# Antibody variants against an LpdD-like protein

An arginine on one helix of the target stood out in the starting model, ringed by side chains from two antibody loops. The target was an LpdD-like chaperone-like domain-containing protein from Lachnospiraceae, and the binder was an antibody Fv.

Target sequence: MKTFACNGEWRGRRITASVLVLDQGIRVDLYGGDLPHIGAVSAVSCDKRLETILFPGHREAALSESWAASLNRQTGMPVAVTAGIHYDGVTRADIEEIVKVTEEMRKQVMEKISLL

Starting design: VH: EVQLLESGGGLVQPGGSLRLSCAASGFTSSVDEMSWVRQAPGKGLEWVSSINLFNGLIYYADSVKGRFTISRDNSKNTLYLQMNSLRAEDTAVYYCARLHALDLGPFTDDPVWGQGTTVTVSS VL: QAVLTQPASLSASPGASASLTCTLRSGINVGDYEIYWYQQKPGSPPQYLLRYKSDSDKQQGSGVPSRFSGSKDASANAGILLISGLQSEDEADYYCMIYHNHRNVFGGGTKLTVL

Folding the sequences together gives this model.
């Protein structure tokens, strides 16, 4: 069992991926911004079936799904990801920037897992 | 200013196929969720399908699942709806819409609708 | 039962106010959702009016007059579109929408008549 964190930053607020690597699974908590929370939970099993619980009023499912699918494809292991990032007063361009930060974080997490 | 323009509607017999297109001008974002919404004559709005442009995940209304396929050509800013095994109840005006983006906070851009394209399924 | 319920019709006089309701079914809490409102006139696509989640999290559509406003009635589990100072051009169909379980769920629409 190994744990590590990957951090990014946008507009002076931290975004964190807390990663737990088990013998037969990976768990990630992805959260940050002005109000860290849980908006979506996605899981991919060994049979590549993705399931998502979307909490009422939230739309972060694309993040949790992207991370779960990517890590499952990389490792062949079951993956569970929670996602909850919120910033006050964002534009469409701001969202694109935040997504770029999370995508760089995902690449770093995948790279660190490959070195284990 | 984003504008959406649908095409490909027409008259088709039950069991037939049509492919709708939605051309977007000024549209470049990878964080958008694009949708097809239909409206049968004299009826309300019904969501049909969406594609998330960030991760490519697709959702369908139960009434069209297995018969319709949503897709996008990233190089042409064009959204498609392939409609197979058409039924009389699929008769509607089909709108292309950008209703949401990936939501990481209060979003300031307005939803955008196209003008619609009419599909008539009749023997 | 339907996720969103709207009255089929509503009539009001010019200069008066109309309060259009969008009721969420039991088990879904209006407090959790952004309520989107659209106006549709015959032969035209829907036009975005506004969205409302709370007084600190709302957005008026571009060019939409301030006489259109959103609110919620928590005891009725409903979103509300208020149109004040009614004008003849406000005669239209009005739809509410929420994003629920990966779906854009629409209400059945309310036909507003200005008499």
């Amino acid at each position: 069992m190994k744990t590590f964190a990957c951090n990014g930053e946008w507009r002076g607020r931290r975004i964190t991926a807390s990663v737990l690597v088990l013998d037969q699974g990976i768990r990630v908590d992805l959260y940050g911004g002005d109000l860290p929370h849980i908006g979506a939970v996605s899981a991919v099993s060994c049979d590549k079936r993705l399931e998502t619980i979307l909490f009422p009023g939230h739309r972060e499912a694309a993040l949790s799904e992207s991370w779960a699918a990517s890590l499952n494809r990389q490792t062949g292991m079951p993956v569970a990801v929670t996602a909850g990032i919120h910033y006050d007063g964002v534009t469409r361009a701001d969202i694109e920037e935040i997504v770029k930060v999370t995508e760089e974080m995902r690449k770093q997490v995948m790279e660190k897992i490959s070195l284990l | 200013e984003v504008q959406l323009l649908e095409s490909g509607g027409g008259l088709v017999q039950p069991g037939g196929s049509l492919r709708l297109s939605c051309a977007a001008s000024g549209f470049t974002s990878s964080v958008d969720e694009m949708s097809w919404v239909r409206q049968a004559p004299g009826k309300g709005l019904e969501w049909v399908s969406s594609i998330n442009l960030f991760n490519g995940l697709i959702y369908y209304a139960d009434s069209v699942k297995g018969r319709f396929t949503i897709s996008r050509d990233n190089s042409k800013n064009t959204l498609y709806l392939q409609m197979n095994s058409l039924r009389a109840e699929d008769t509607a005006v089909y709108y292309c819409a950008r209703l949401h983006a990936l939501d990481l906070g209060p979003f300031t851009d307005d939803p955008v609708w196209g003008q619609g394209t009419t599909v008539t399924v009749s023997s | 039962q339907a996720v969103l319920t709207q009255p089929a019709s509503l009539s009001a006089s010019p200069g008066a106010s109309a309060s259009l309701t969008c009721t969420l079914r039991s088990g879904i809490n209006v407090g959790d959702y952004e309520i989107y409102w659209y106006q549709q006139k015959p032969g035209s696509p829907p036009q975005y009016l506004l969205r409302y989640k709370s007084d600190s999290d709302k957005q008026q559509g571009s060019g939409v007059p301030s006489r259109f406003s959103g609110s919620k009635d928590a005891s009725a589990n409903a979103g509300i579109l208020l149109i004040s100072g009614l004008q003849s051009e406000d005669e239209a169909d009005y739809y509410c929408m929420i994003y629920h379980n990966h779906r854009n769920v629409f209400g059945g629409g309310t036909k507003l008549t200005v008499l």

Numbering is sequential along each chain, and binder residues are marked VH or VL. The arginine, target R92, faced CDR-H1 and CDR-H3. CDR-H2 lay against target A62 to S66, while VL and CDR-H3 shared target R59. Nothing was measured: the complexes were predicted, and effects on binding were estimated from their modelled interfaces.

## 1. VH D109S + VL Y99F

In the starting design, VH D109 rested on target R92, and VL Y99 on target L54 and R59. Predicted binding was essentially unchanged, so the start remained the running best. VH S109 only grazed the arginine, while VL F99 kept both contacts, suggesting that the ring mattered more than its hydroxyl.

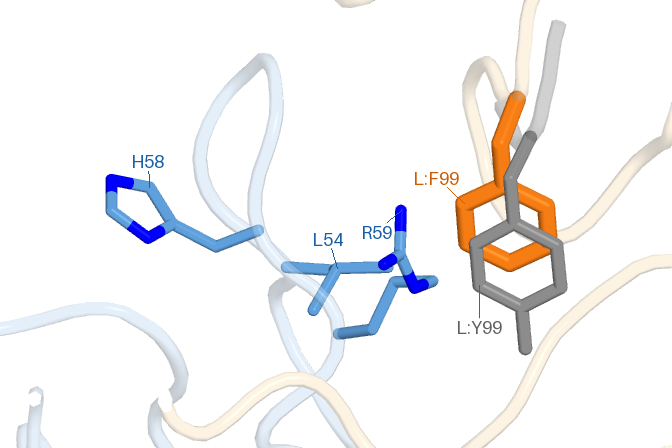
VL Y99F near target L54, H58 and R59, with the old side chain gray, the new one orange and target residues blue. Here and below, any dashes link polar atoms that lie close in one sampled model; some don't hold up in repeat predictions, and the text doesn't count them.

## 2. VH L102Q

VH L102, in CDR-H3, lay against target E60 and L63. The mutant came out about level in the prediction and was not kept. Glutamine brushed several target residues, and VH Y59 lost its hydrogen bond to target E65. Leucine was apparently not essential here.

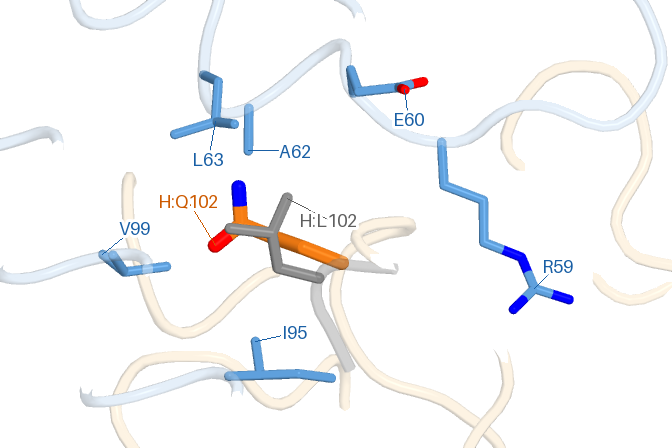
VH L102Q among target R59, E60, A62, L63, I95 and V99.

## 3. VH D32Y + VH N55M

VH D32 formed a salt bridge with target R92, and VH N55 hydrogen-bonded to the backbone of target A62. The pair was predicted to bind far more weakly and was dropped. The complex could not be modelled reliably, so the loss of these polar interactions was only a possible cause.

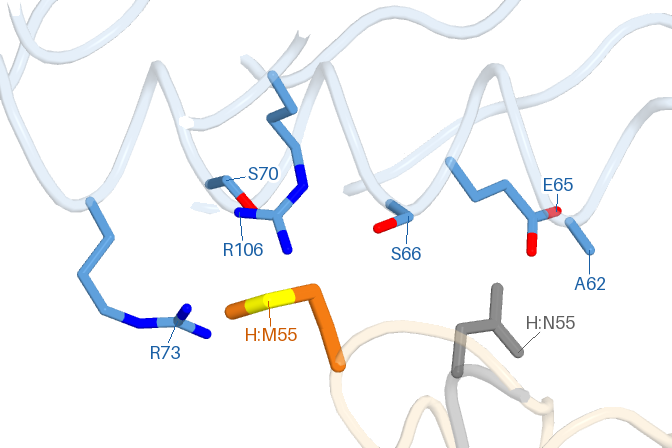
VH N55M with target A62, E65 and S66.

## 4. VH D32S + VL Y36P

VH D32 paired with target R92, whereas VL Y36 scarcely reached target R59. This mutant came out behind in the prediction, with no dependable binding geometry. Serine removed a charge and proline may have distorted the VL backbone, but the effects could not be separated.

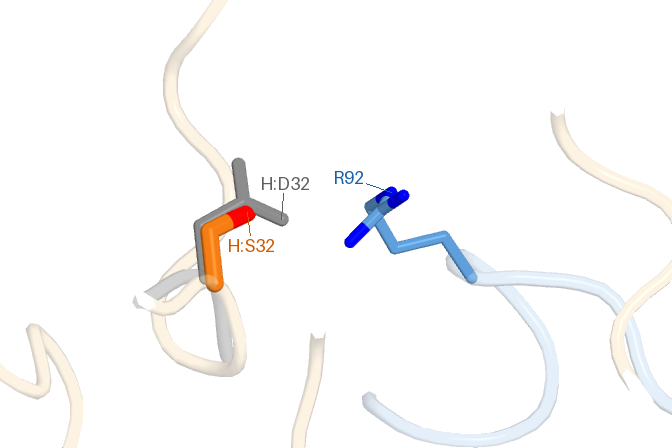
VH D32S with target R92.

## 5. VH T108Q

VH T108 made only glancing contact with target V90 and T91. The substitution was expected neither to help nor to hurt, and was left out. The longer glutamine settled against target T91, and VH P106 reached target D88, evidently to little effect.

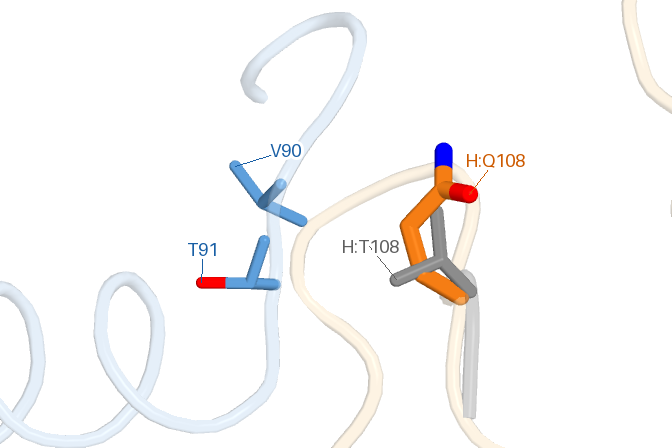
VH T108Q beside target V90 and T91.

## 6. VH D109K + VL E34W

VH D109 touched target R92, and VL E34 formed a salt bridge with target R59. Predicted binding was sharply reduced, and the running best stood. No trustworthy pose emerged, though putting a positive charge near one arginine and a bulky ring near the other could plausibly explain the result.

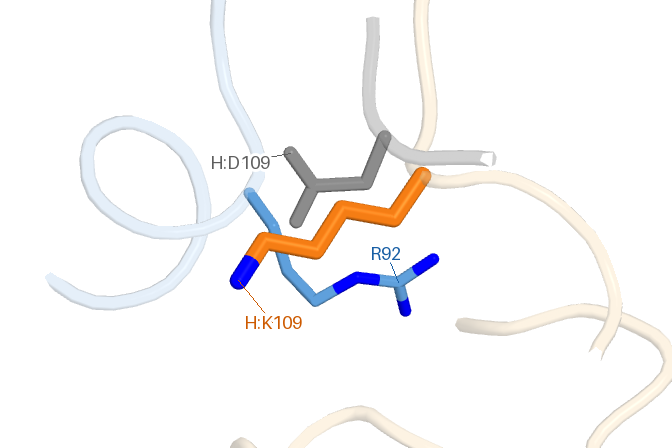
VH D109K with target R92.

## 7. VH N55V + VH G105E

VH N55 bonded to the backbone of target A62, while VH G105 skimmed target H86, Y87 and V90. Together the substitutions were expected to hurt, and neither was kept. The antibody's placement became uncertain. One possibility was that CDR-H3 needed glycine's small size or backbone freedom.

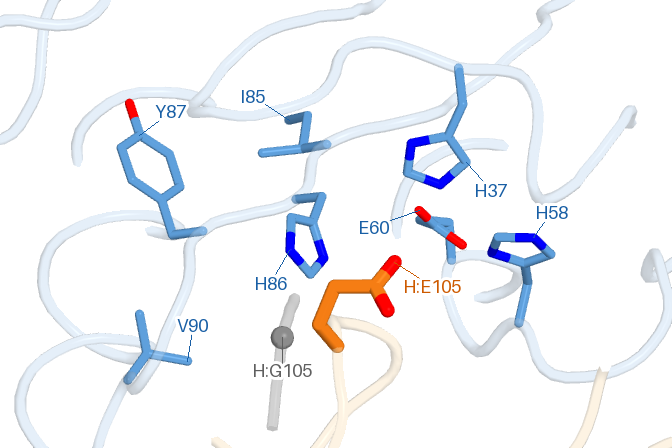
VH G105E with target H58, E60, H86, Y87 and V90.

## 8. VH L57K + VH F107V

VH L57, in CDR-H2, leaned on target E65, and VH F107, in CDR-H3, on target R92 and I95. This mutant was predicted to bind more tightly and became the running best.

VH K57 formed a salt bridge with target E65, which lost its hydrogen bond to VH Y59. The smaller VH V107 made only light contact, while VH A101 now met target R92 and VH D103 bonded to the backbone of target R59. Lysine probably suited the acidic neighbor better than leucine had, but a resettled CDR-H3 could also have contributed.

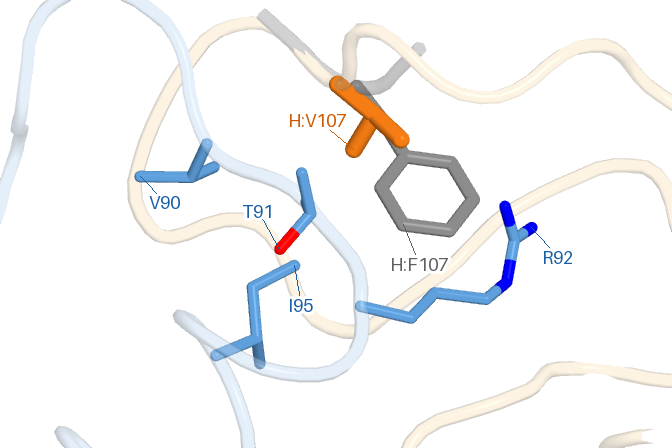
VH F107V near target V90, T91, R92 and I95.

## 9. VL Y33H

VL Y33 covered the target loop at P56 and G57. The prediction showed no real difference from the running best, so tyrosine stayed. The smaller histidine hardly reached either residue, which suggested that close packing there contributed little.

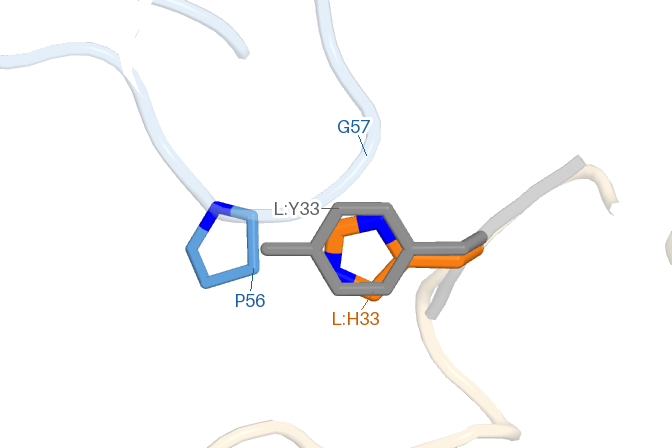
VL Y33H beside target P56 and G57.

## 10. VH D32Y + VL E34K

VH D32 held its salt bridge to target R92, while VL E34 had no consistent partner in the running best. The mutant fell far behind in the prediction. VH Y32 still touched the arginine but could not pair with its charge, and VL K34 found no stable contact. The lost bridge was a likely cause, consistent with mutants 3 and 4, although the VL charge reversal may have shared the blame.

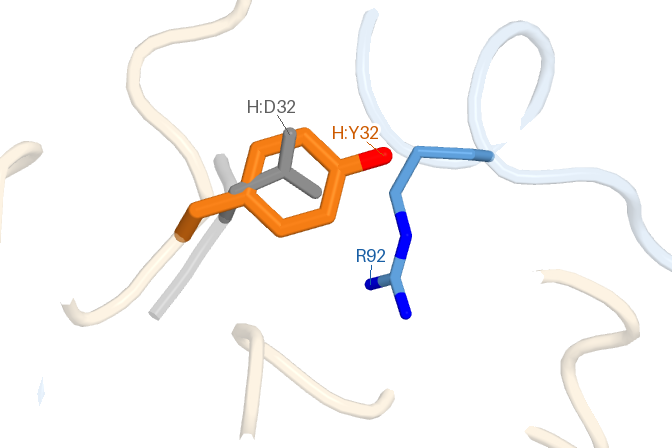
VH D32Y beside target R92.

## 11. VH F54Y + VH P106D

VH F54 sat on target A62, L63, S66 and V99. VH P106 touched target H86 and shared a backbone hydrogen bond with target V90. Predicted binding was improved, and both substitutions joined the running best.

VH Y54 kept most of the ring's packing and added a hydrogen bond to target E103. VH D106 kept the existing backbone bond and gained hydrogen bonds to target H86 and the backbone of target Y87, despite lying near the acidic target D88. Tyrosine's hydroxyl may have helped, as may the backbone NH that proline lacked. Neither substitution was tested alone.

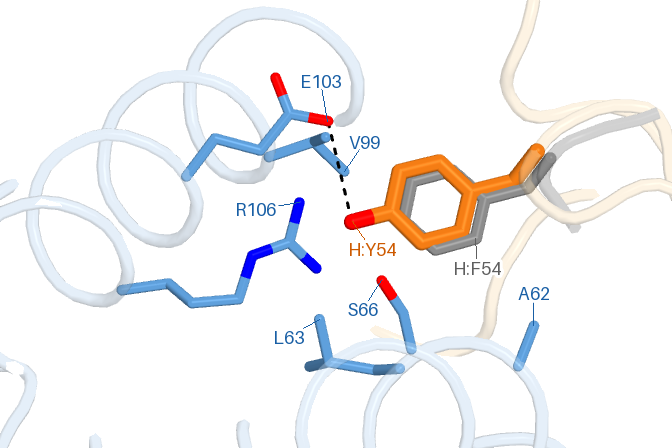
VH F54Y among target A62, L63, S66, V99 and E103.

## 12. VH L104M + VH V107K

VH L104 nestled among target I85, I95 and I98, and VH V107 lightly touched target V90, R92 and I95. Weaker binding was predicted, and the pair was set aside. Methionine preserved leucine's contacts, but lysine grazed only target V90, and VH D106 lost its bond to target H86. A positive charge near target R92, or methionine's different shape, may have shifted the loop.

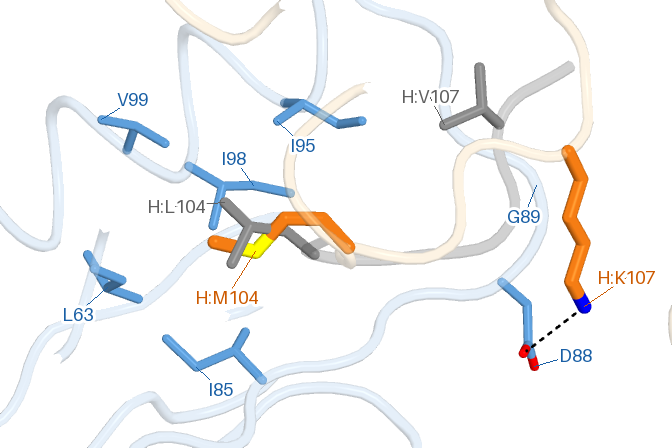
VH L104M + VH V107K with target I85, D88, G89, I95 and I98.

## 13. VH N55V + VH D106N

VH N55 rested on target A62, and VH D106 bonded to target H86, Y87 and V90. Predicted binding stayed about the same, and the running best was retained. Valine kept the packing, while asparagine kept the bonds and added one to the backbone of target G89. A negative charge at VH 106 therefore seemed unnecessary. The tolerance of valine also pointed toward VH G105E as the likelier problem in mutant 7.

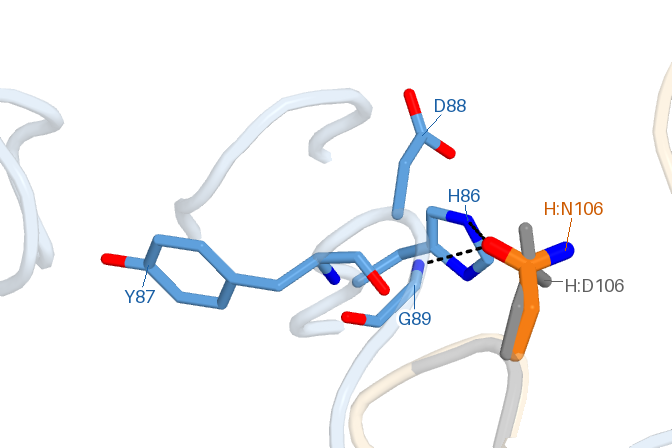
VH D106N beside target H86, Y87, D88 and G89.

## 14. VH L102D + VH G105P

VH L102 now loosely bordered target residues including L63, I95 and V99, and VH G105 skirted target I85 to Y87 and V90. The combination was expected to hurt badly and was discarded. Without a reliable pose, contacts could not explain why. A charge in hydrophobic surroundings and a rigid proline in place of glycine were both plausible liabilities.

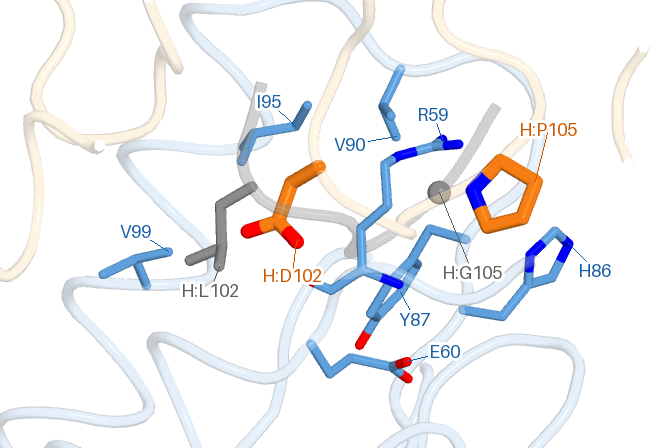
VH L102D + VH G105P with target R59, E60, H86, Y87, I95 and V99.

## 15. VH N52I

VH N52, in CDR-H2, made marginal contact with target A62. The mutant came out ahead in the prediction and was carried forward as the running best. Isoleucine touched the same residue just as lightly, so the contacts did not explain the gain. A branched hydrophobic side chain may have supported the loop's shape.

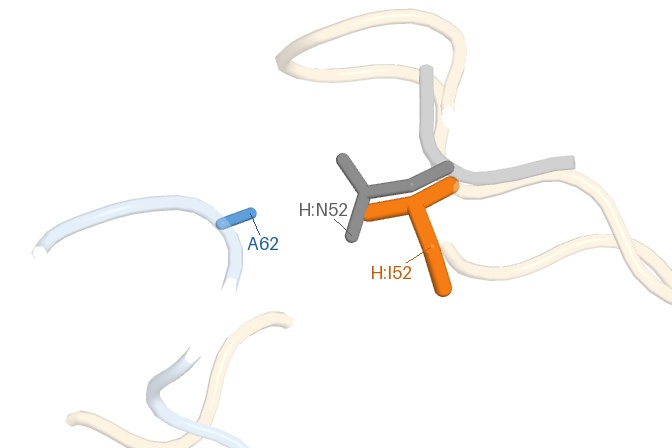
VH N52I near target A62.

## 16. VH F27H + VH S29Y

In CDR-H1, VH F27 just reached target E96, and VH S29 hydrogen-bonded to it. The prediction was close to a tie, and neither substitution was adopted. VH Y29 spread across target R92, A93 and E96, while VH S30 took over hydrogen bonding to the glutamate, perhaps offsetting the lost bond.

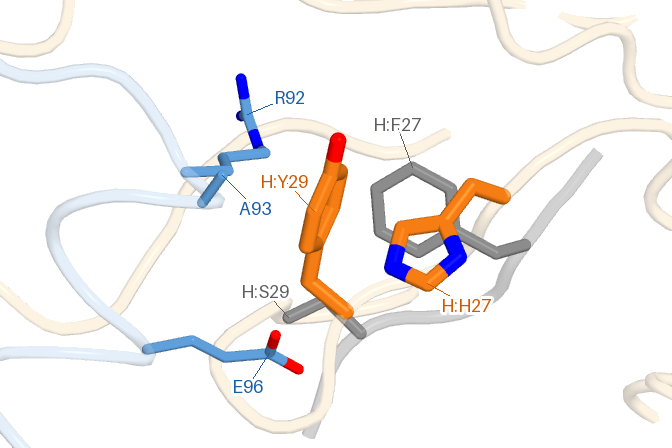
VH F27H + VH S29Y near target R92, A93 and E96.

## 17. VH Y54G + VH R98F

VH Y54 lay on target A62, S66 and V99 and bonded to target E103. VH R98 pressed against target R92 despite their like charges. Predicted binding was greatly reduced, and the mutant was rejected. Glycine held no lasting contact, phenylalanine hardly met the arginine, and VH N55 and VH A101 lost packing. Removing the tyrosine ring probably cost much, though its share was not isolated.

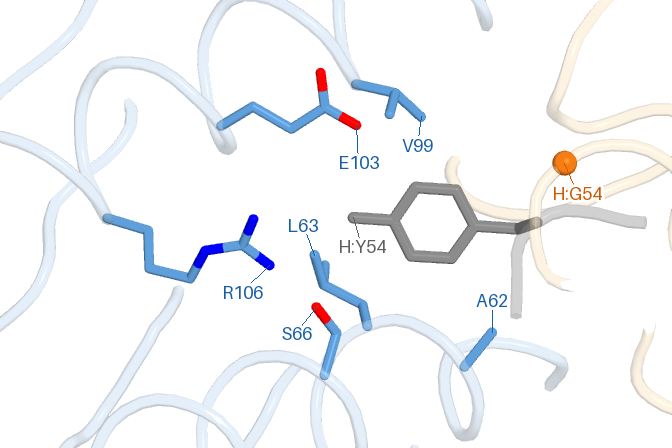
VH Y54G with target A62, S66, V99 and E103.

## The best design

Mutant 15 ranked highest, carrying VH N52I + F54Y + L57K + P106D + F107V with VL unchanged. It was predicted to bind far more tightly than the start, and its interface was modelled with confidence.

Final sequence: VH: EVQLLESGGGLVQPGGSLRLSCAASGFTSSVDEMSWVRQAPGKGLEWVSSIILYNGKIYYADSVKGRFTISRDNSKNTLYLQMNSLRAEDTAVYYCARLHALDLGDVTDDPVWGQGTTVTVSS VL: QAVLTQPASLSASPGASASLTCTLRSGINVGDYEIYWYQQKPGSPPQYLLRYKSDSDKQQGSGVPSRFSGSKDASANAGILLISGLQSEDEADYYCMIYHNHRNVFGGGTKLTVL

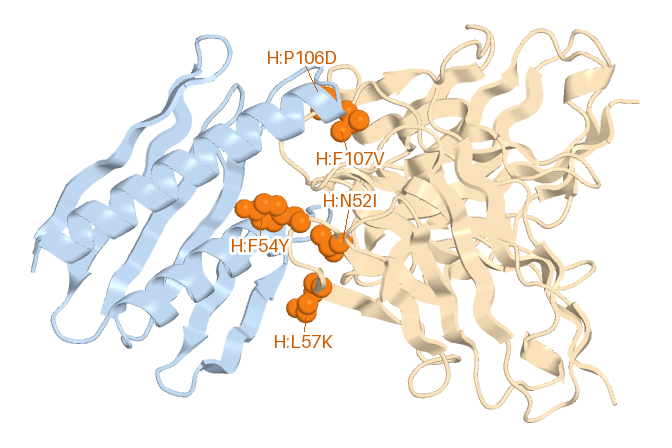
The final complex, with the target pale blue, the binder pale orange and side chains that differ from the start as orange spheres.

## What the predictions favored

The predictions favored a CDR-H3 that placed hydrophobic VH L104 among target I85, I95 and I98, kept glycine at VH 105, and used aspartate or asparagine at VH 106 to hydrogen-bond along target H86 to V90. Valine sufficed at VH 107. In CDR-H2, they favored tyrosine at VH 54 reaching target E103, lysine at VH 57 opposite target E65, and isoleucine at VH 52, the only gain traced to a single substitution. Acidic residues met both target arginines: VH D32 and VH D109 at R92, and VL E34 at R59.

The changes to avoid, all inferred from paired substitutions, were removing the charge at VH 32, replacing VL E34 with a bulky or basic residue, putting lysine at VH 107 or 109, putting aspartate at VH 102, replacing VH G105, and stripping the ring from VH 54.